Biochemist: The target is a thiol reductase thioredoxin from Arcobacteraceae.

Target sequence: MIEINKKEEILEILKTSKAVMLYFGATNCGVCQVLKPKIEDEISKKFSQIKQYYINSNQNLDIASFFNIFSSPTILVFFEGKEFKRYGRNISLDIFNSEIKRLYEMVF

Starting nanobody, numbered sequentially rather than by an antibody scheme: EVQLVESGGGLVQPGGSLRLSCAASGFTSGINTYGWFRQAPGQEREFVALIIVATGSTDYEDSAKGRFTISRDNAKNTVYLQMNSLKPEDTGVYFCAAHIMNIEEFESYDYWGQGTQVTVSS

Structure prediction before any mutation:
């Protein structure tokens, strides 16, 4: 995942990309650290056309506020500039994969 | 402008159920998410649940998961919070919120209802 710290960069990416995943983590979040590589691996191997980015919510309060982020980790999935899915810390990787696959196949 | 009006609050015993409603009116076509929040006396307003308008996808804070269900009737522009297995710690004023996200203008807006009181006590 590429780390982004500027709202304008994220918004430009959403305007110009067909599929984007935003991973919101936090400083000293053990669940975020464990989940991040698992999600990164799933997207890279199965949904390679989804662009994936990491945002630290504690260091980017303006970005977190804009996207309505209330907890960490929070994973947002956008297709064609629209938010389709949002996942929290209790994510099931099997459900995540099946739901993303459905959306991915509609676009690609 | 968006206007949100909550209803359905009240007094219930522990283990009881309540269904909150939030009627949305005005210019609602730009809303990305609806949410429910709660505030106990002397405490910060906390997130309870949200629903994504485009897909109906939902998210919950940990203590609400498995007990609370957010849903939306698109035809009536109404958002619901079904609360089951209520506990004294669920007591507070419950607020409906709408979040508008305008990527082109780099702007977001929040609209809030006036709140409805939920009291869980024996």
């Amino acid at each position: 995942m590429i780390e982004i710290n500027k709202k304008e960069e994220i918004l430009e990416i959403l305007k110009t990309s067909k599929a984007v995943m935003l991973y919101f983590g936090a400083t000293n979040c053990g669940v975020c650290q464990v989940l991040k590589p698992k999600i990164e691996d799933e997207i890279s191997k199965k949904f390679s056309q989804i662009k994936q980015y990491y945002i630290n919510s504690n260091q980017n309060l303006d970005i977190a506020s804009f996207f309505n982020i209330f907890s960490s980790p929070t994973i947002l999935v956008f297709f064609e500039g629209k938010e389709f899915k949002r996942y929290g810390r209790n994510i099931s990787l099997d459900i995540f994969n099946s739901e993303i696959k459905r959306l991915y196949e509609m676009v690609f | 402008e968006v206007q949100l009006v909550e209803s359905g609050g009240g007094l219930v015993q522990p283990g009881g159920s309540l269904r909150l409603s939030c009627a949305a009116s005005g210019f609602t076509s730009g809303i990305n998410t609806y949410g429910w929040f709660r505030q106990a006396p002397g405490q910060e307003r906390e997130f309870v649940a949200l629903i994504i308008v485009a897909t109906g996808s939902t998210d919950y804070e940990d203590s609400a998961k498995g007990r609370f269900t957010i849903s939306r009737d698109n035809a009536k522009n109404t958002v619901y919070l079904q609360m089951n297995s209520l506990k004294p710690e669920d007591t507070g004023v419950y607020f409906c919120a709408a979040h508008i996200m305008n990527i082109e203008e780099f702007e977001s807006y929040d609209y809030w209802g006036q709140g409805t009181q939920v009291t869980v006590s024996s």

Structural biologist: All structures and binding outcomes here are computed, not measured.

Biochemist: Could T55S/I103L cost the binder some of its predicted grip on the target?

Structural biologist: No, the modelled grip tightens, and this candidate becomes our baseline. In CDR2, serine keeps threonine's hydrogen bond to the backbone of target strand residue F84 and still rests against it. In CDR3, I103 touches the target's helical residues L11, L14, K15 and F66, whereas leucine keeps only L11 and F66. Binder T33 also loses its hydrogen bond to target N68. These contacts don't explain the gain, and neither swap can be credited alone.

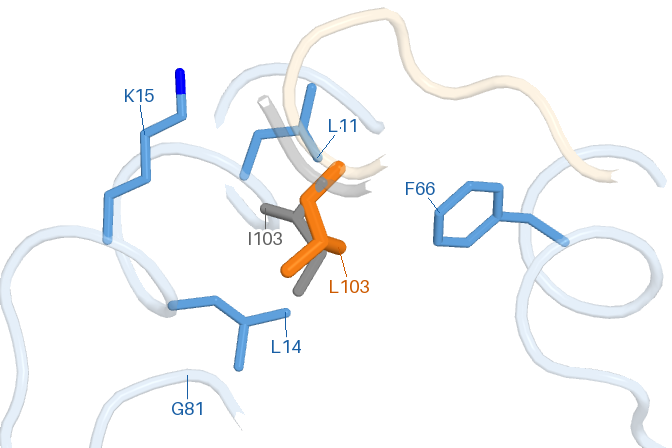
The I103L swap, with the old side chain in gray, the new one in orange, and target L11, L14, K15, F66 and G81 in blue. The close-ups each come from a single predicted structure, whose polar contacts are dashed; the discussion ignores those that don't recur across predictions.

Biochemist: Rank N32D/F106V against the baseline: which is expected to bind more strongly?

Structural biologist: The baseline is predicted to be far stronger, and it stays. There, N32 in CDR1 hydrogen-bonds to target E83, while F106 in CDR3 lies against target K7, L11, I63 and F66. The candidate cannot be placed reliably. Aspartate may repel E83, and valine may cover too little of the helical surface, but their effects can't be separated.

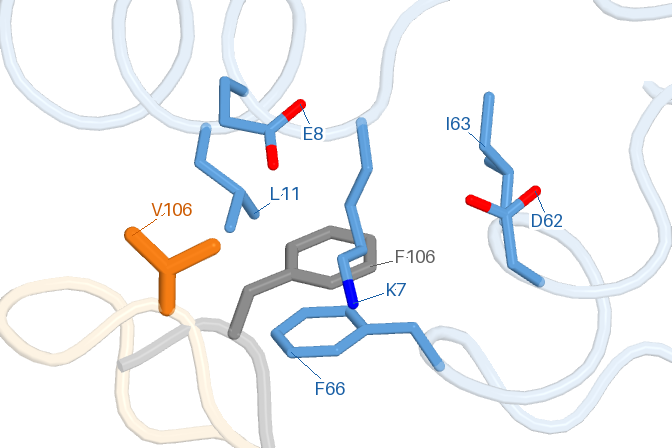
Binder swap F106V beside target K7, E8, L11, I63 and F66.

Biochemist: Tell me plainly whether L50W/S55V helps or harms predicted binding.

Structural biologist: It harms it severely in the model, leaving no trustworthy bound arrangement. Both swaps are in CDR2, where L50 meets target R86 and S55 bonds to the target's F84 backbone. Tryptophan could crowd that strand, and valine lacks the hydroxyl that serine and threonine share. Either could be responsible.

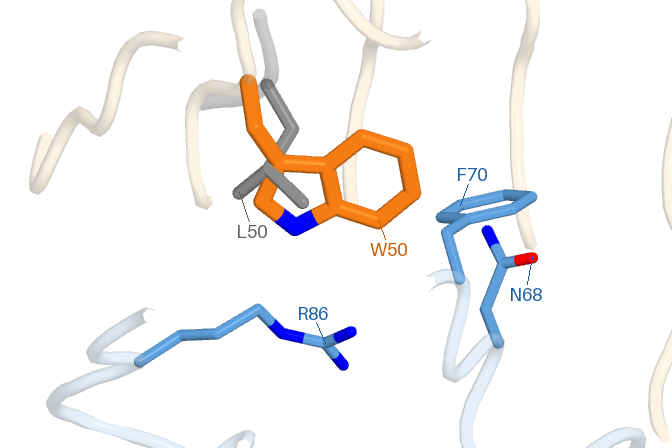
Binder swap L50W with target N68, F70 and R86.

Biochemist: Is the D110T candidate predicted to bind less well than the baseline?

Structural biologist: No, it is expected to bind about as well. D110 in CDR3 only grazes target loop residue N68, and threonine makes no lasting contact, so little seems to depend on it. Binder S57 gains hydrogen bonds to target F84 and K85 without a clear overall benefit. The baseline keeps D110.

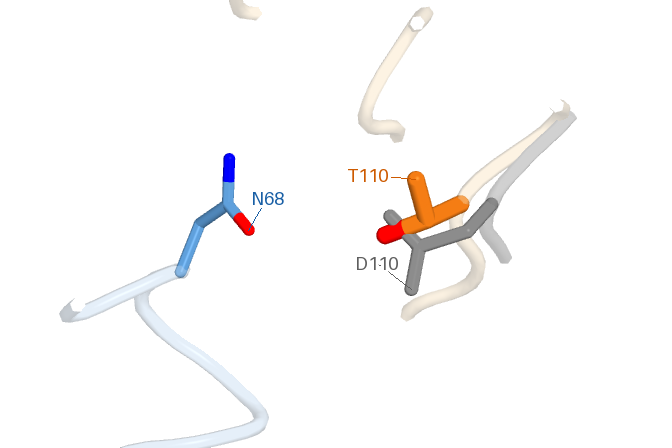
Binder swap D110T near target N68.

Biochemist: Could N32K loosen the modelled grip?

Structural biologist: Yes, the predicted grip loosens drastically, so N32 stays. Asparagine hydrogen-bonds to target E83, and with lysine no dependable complex emerges. A positive charge might seem suited to a glutamate, but both charged replacements here occur in candidates that fare badly. I infer that the site prefers a short, neutral amide, although only lysine is tested alone.

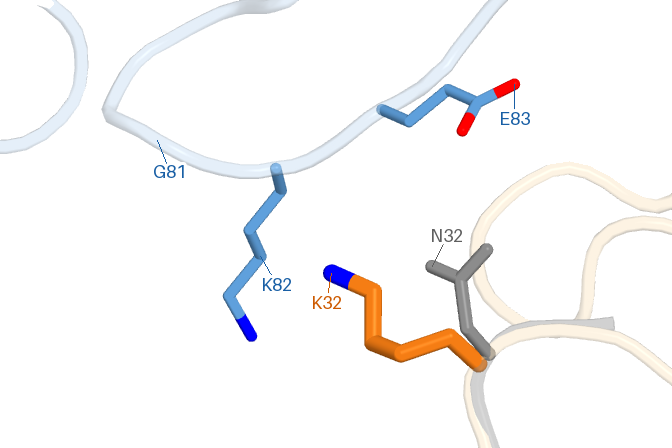
Binder swap N32K with target G81, K82 and E83.

Biochemist: Which ranks as the stronger predicted binder, I52F or the baseline?

Structural biologist: The baseline, by a wide computed margin. I52 in CDR2 nestles against target E83 and K85, whose side chains offer nonpolar stems beneath their charged tips. With phenylalanine, the binder's placement becomes uncertain. A rigid ring is probably too bulky to sit so close to the strand.

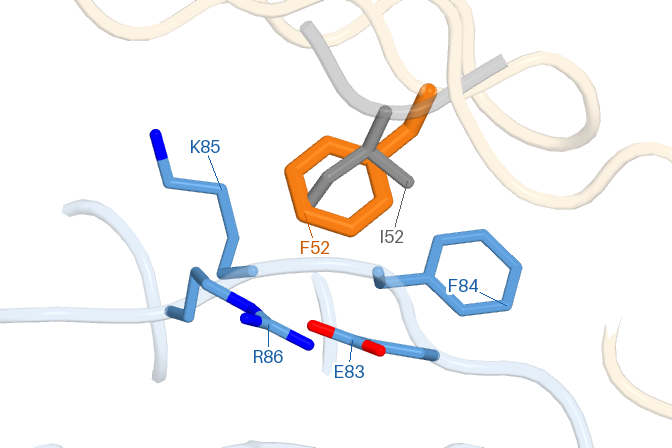
Binder swap I52F alongside target E83, F84, K85 and R86.

Biochemist: Does L103F help or harm?

Structural biologist: It harms predicted binding, so leucine remains. Phenylalanine keeps leucine's contacts with target L11 and F66 and adds L14. Elsewhere, binder T33 bonds to target N68 and binder L50 reaches target F70. The extra contacts don't account for the decline, though the ring may fit the helical patch less comfortably than an aliphatic chain.

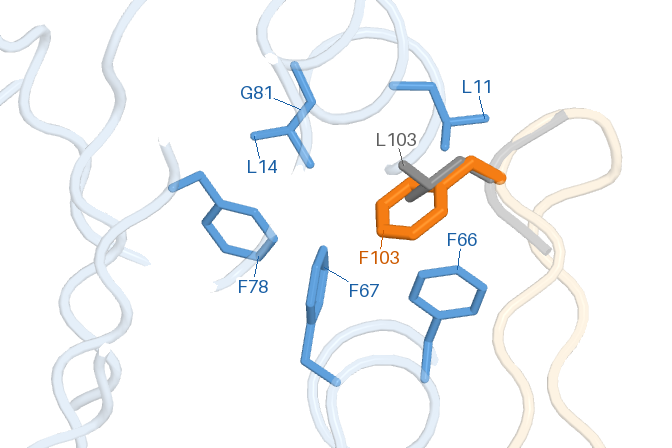
Binder swap L103F among target L11, L14, F66, F67, F78 and G81.

Biochemist: Does S108A/D110T bind less well than the baseline in the predictions?

Structural biologist: No, its computed binding is about the same, and the baseline is unchanged. Alanine at CDR3 position 108 leans on target F66 just as serine does, suggesting that the hydroxyl is dispensable. Position 110 still only brushes target N68. Binder F106 picks up target E8, while binder L103 lets go of target L11.

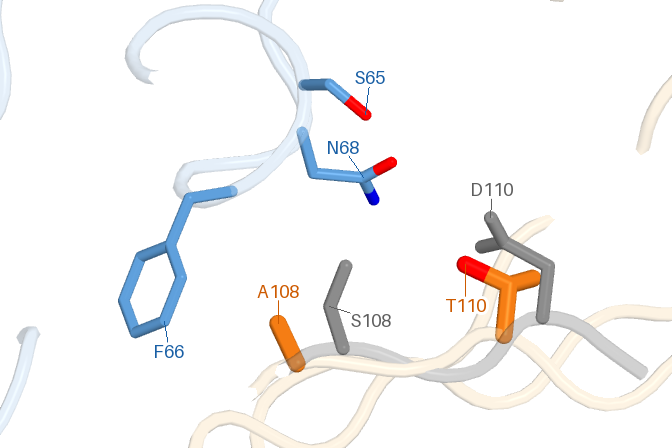
Binder swaps S108A/D110T with target S65, F66 and N68.

Biochemist: Could L103Y cost the binder some predicted grip?

Structural biologist: Yes, the modelled grip loosens, and the swap is dropped. Tyrosine touches target L11 and F66 as leucine does, but binder N32 loses its bond to target E83, and binder I52 parts from target K85. Both aromatic replacements fall behind leucine, which suggests a problem of size or shape beyond tyrosine's hydroxyl.

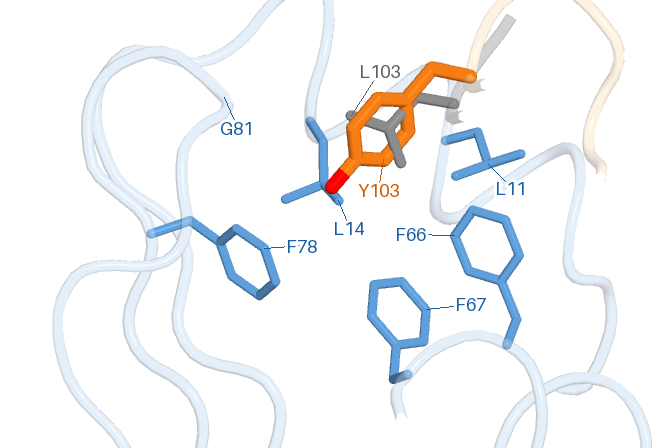
Binder swap L103Y among target L11, L14, F66, F67, F78 and G81.

Biochemist: How does S55Y/H99S rank against the baseline?

Structural biologist: The baseline is expected to bind far more strongly. Its S55 hydrogen-bonds to the target backbone at F84, while H99 in CDR3 does so at F66 and also contacts target N68. The candidate has no convincing docked position. Tyrosine may be too long to preserve its bond and serine too short, but the pair doesn't reveal which matters.

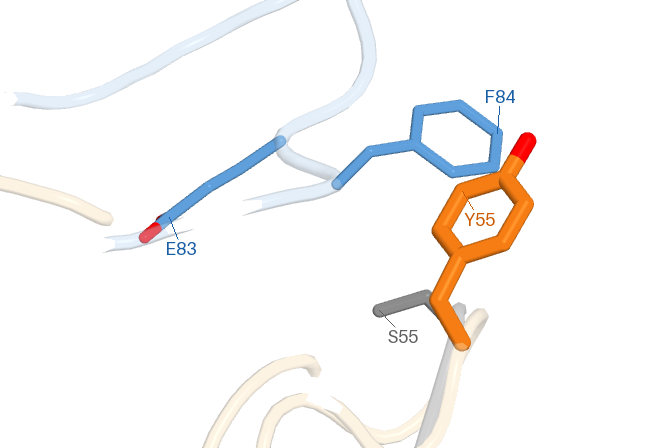
Binder swap S55Y, overlaid on the earlier design's pose, with target E83 and F84.

Biochemist: Plainly, does M101Q/L103F help or harm?

Structural biologist: It greatly harms predicted binding, and neither swap is kept. In the baseline's CDR3, M101 lies against target F66 and F67, and L103 against target L11 and F66. The candidate's contacts are too uncertain to read. Since L103F alone does less damage, placing polar glutamine against those aromatic rings probably adds a penalty, at least in this combination.

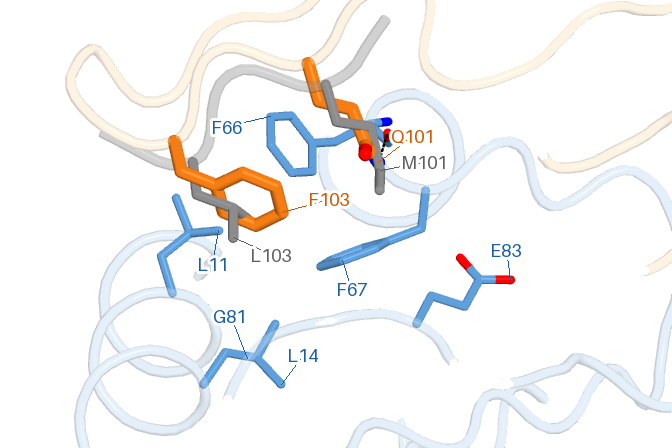
Binder swaps M101Q/L103F with target L11, L14, F66, F67, G81 and E83.

Biochemist: Is M101I expected to bind less well than the baseline?

Structural biologist: No, it is predicted to bind better, and it joins T55S/I103L in the new baseline. Isoleucine retains methionine's contacts with target F66 and F67. Binder I52 and A54 now reach target F84, while binder L103 trades target F66 for G81. A less flexible, branched hydrophobic residue may seat the neighboring loops better.

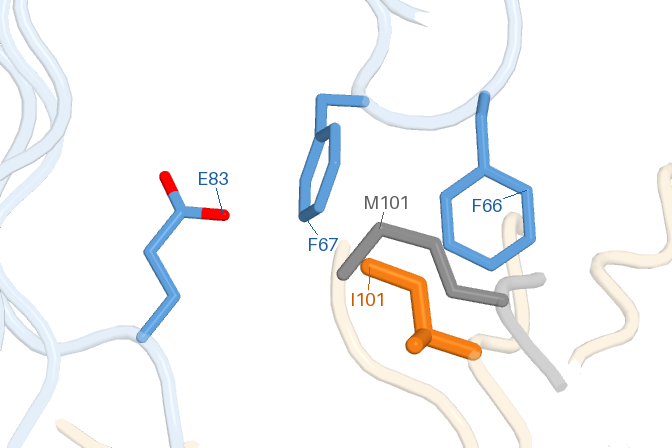
Binder swap M101I beside target F66, F67 and E83.

Biochemist: Might T33W weaken the modelled hold on the target?

Structural biologist: Yes, the predicted hold weakens, so T33 stays. This CDR1 threonine hardly reaches target N68, whereas tryptophan presses against it. Binder H99 gains a hydrogen bond to that same residue, and binder S57 meets target K85. Those additions leave the loss unexplained, though accommodating so large a ring may carry a cost.

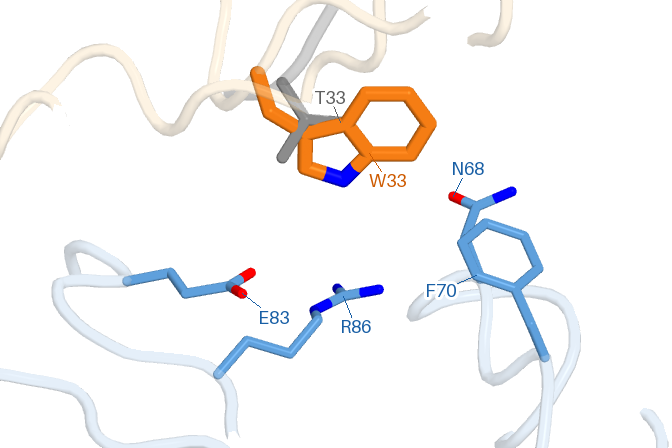
Binder swap T33W with target N68, F70, E83 and R86.

Biochemist: Between H99L and the baseline, which has the stronger predicted binding?

Structural biologist: The baseline, and the computed gap is large. Histidine bonds to the target's F66 backbone and rests against its N68, while leucine yields no credible complex. Leucine's side chain cannot hydrogen-bond, so I suspect that an anchor is lost. That also fits the poor showing of the candidate containing H99S.

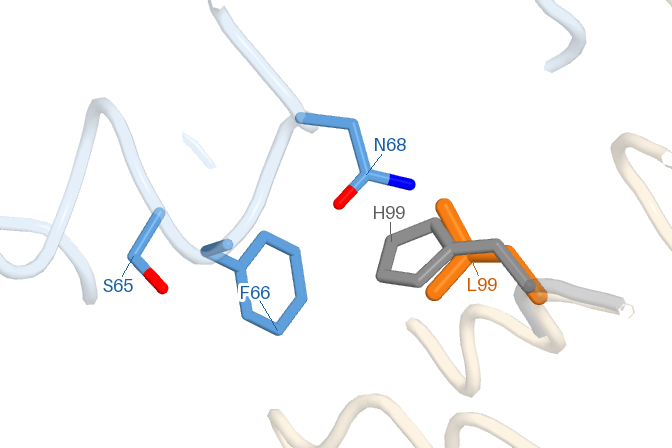
Binder swap H99L near target S65, F66 and N68.

Biochemist: Is N102D a help or a harm?

Structural biologist: Neither, really: predicted binding is about level, and the baseline keeps N102. Although it lies between interface residues in CDR3, neither asparagine nor aspartate touches the target consistently. That is presumably why the added charge is tolerated.

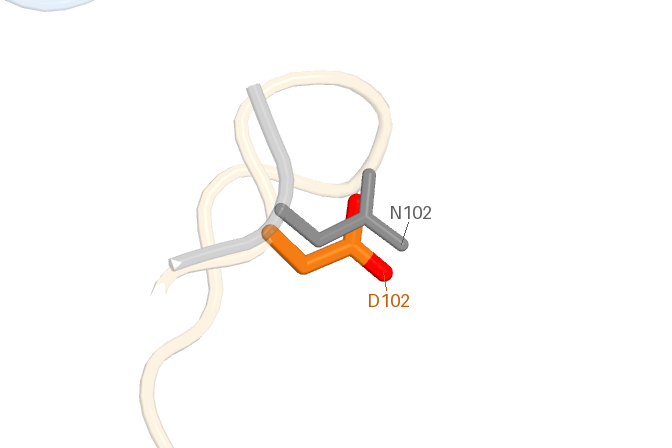
Binder swap N102D, with no target residue close enough to be drawn.

Biochemist: Does D59H bind less well than the baseline in the model?

Structural biologist: No, it is predicted to bind far better and becomes the baseline. Aspartate at this CDR2 position only skims target R86, whereas histidine settles against it. Binder S57 also gains a hydrogen bond to the target's F84 backbone. Despite its opposite charge, aspartate shows no salt bridge to the arginine. A ring may offer a better contact surface and help align CDR2 along the strand.

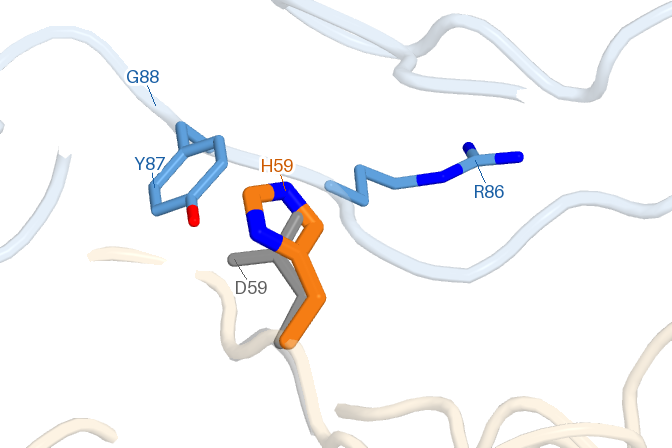
Binder swap D59H beside target R86, Y87 and G88.

Biochemist: Could S57G cost some of the predicted grip?

Structural biologist: Yes, the modelled grip loosens sharply, so serine stays. S57 in CDR2 hydrogen-bonds to target K85 and the backbone of target F84, while glycine maintains no contact. Losing those bonds is the likely cause, perhaps compounded by a more flexible loop.

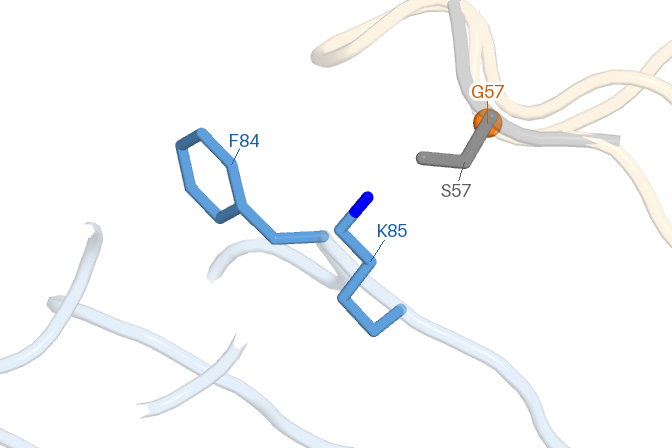
Binder swap S57G with target F84 and K85.

Biochemist: Which design comes out best overall?

Structural biologist: The one carrying T55S/D59H/M101I/I103L. It is predicted to bind far better than the starting nanobody, with a confidently modelled interface.

Its sequence is: EVQLVESGGGLVQPGGSLRLSCAASGFTSGINTYGWFRQAPGQEREFVALIIVASGSTHYEDSAKGRFTISRDNAKNTVYLQMNSLKPEDTGVYFCAAHIINLEEFESYDYWGQGTQVTVSS

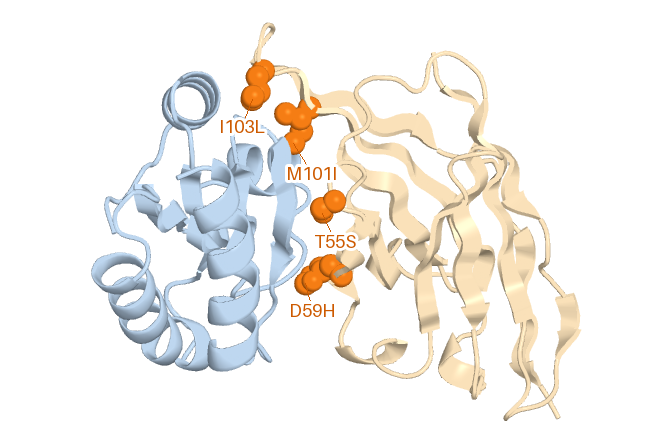
The whole final complex, with the target in pale blue, the binder in pale orange, and side chains that differ from the start as orange spheres.

Biochemist: What does this target want from a binder?

Structural biologist: Along the target strand from E83 to R86, the predictions favor compact hydrogen-bonding side chains interspersed with close packing. On the binder, that means asparagine at 32, serines at 55 and 57, aliphatic residues at 50 and 52, and histidine at 59 against target R86. The evidence at 50 and 55 is less direct, because they change only in paired swaps.

At the target's helices, the predictions favor binder H99 bonding to the F66 backbone, binder I101 against F66 and F67, and an aliphatic residue such as leucine at 103 near target L11. In the final model, binder F106 also covers the helix around target L11, and framework residues F37 and F47 meet target F70. Salt bridges join binder D62 to target R89 and binder E104 to target K15. No swap isolates these additional contacts.

Binder positions 102, 108 and 110 appear tolerant of the modest swaps tried. The predictions argue against aromatic bulk at 33, 52 and 103, charge at 32, removing the hydrogen-bonding side chains at 57 and 99, and probably a polar residue at 101. They favor side chains whose size and chemistry fit the site, and extra contact alone does not ensure a better design.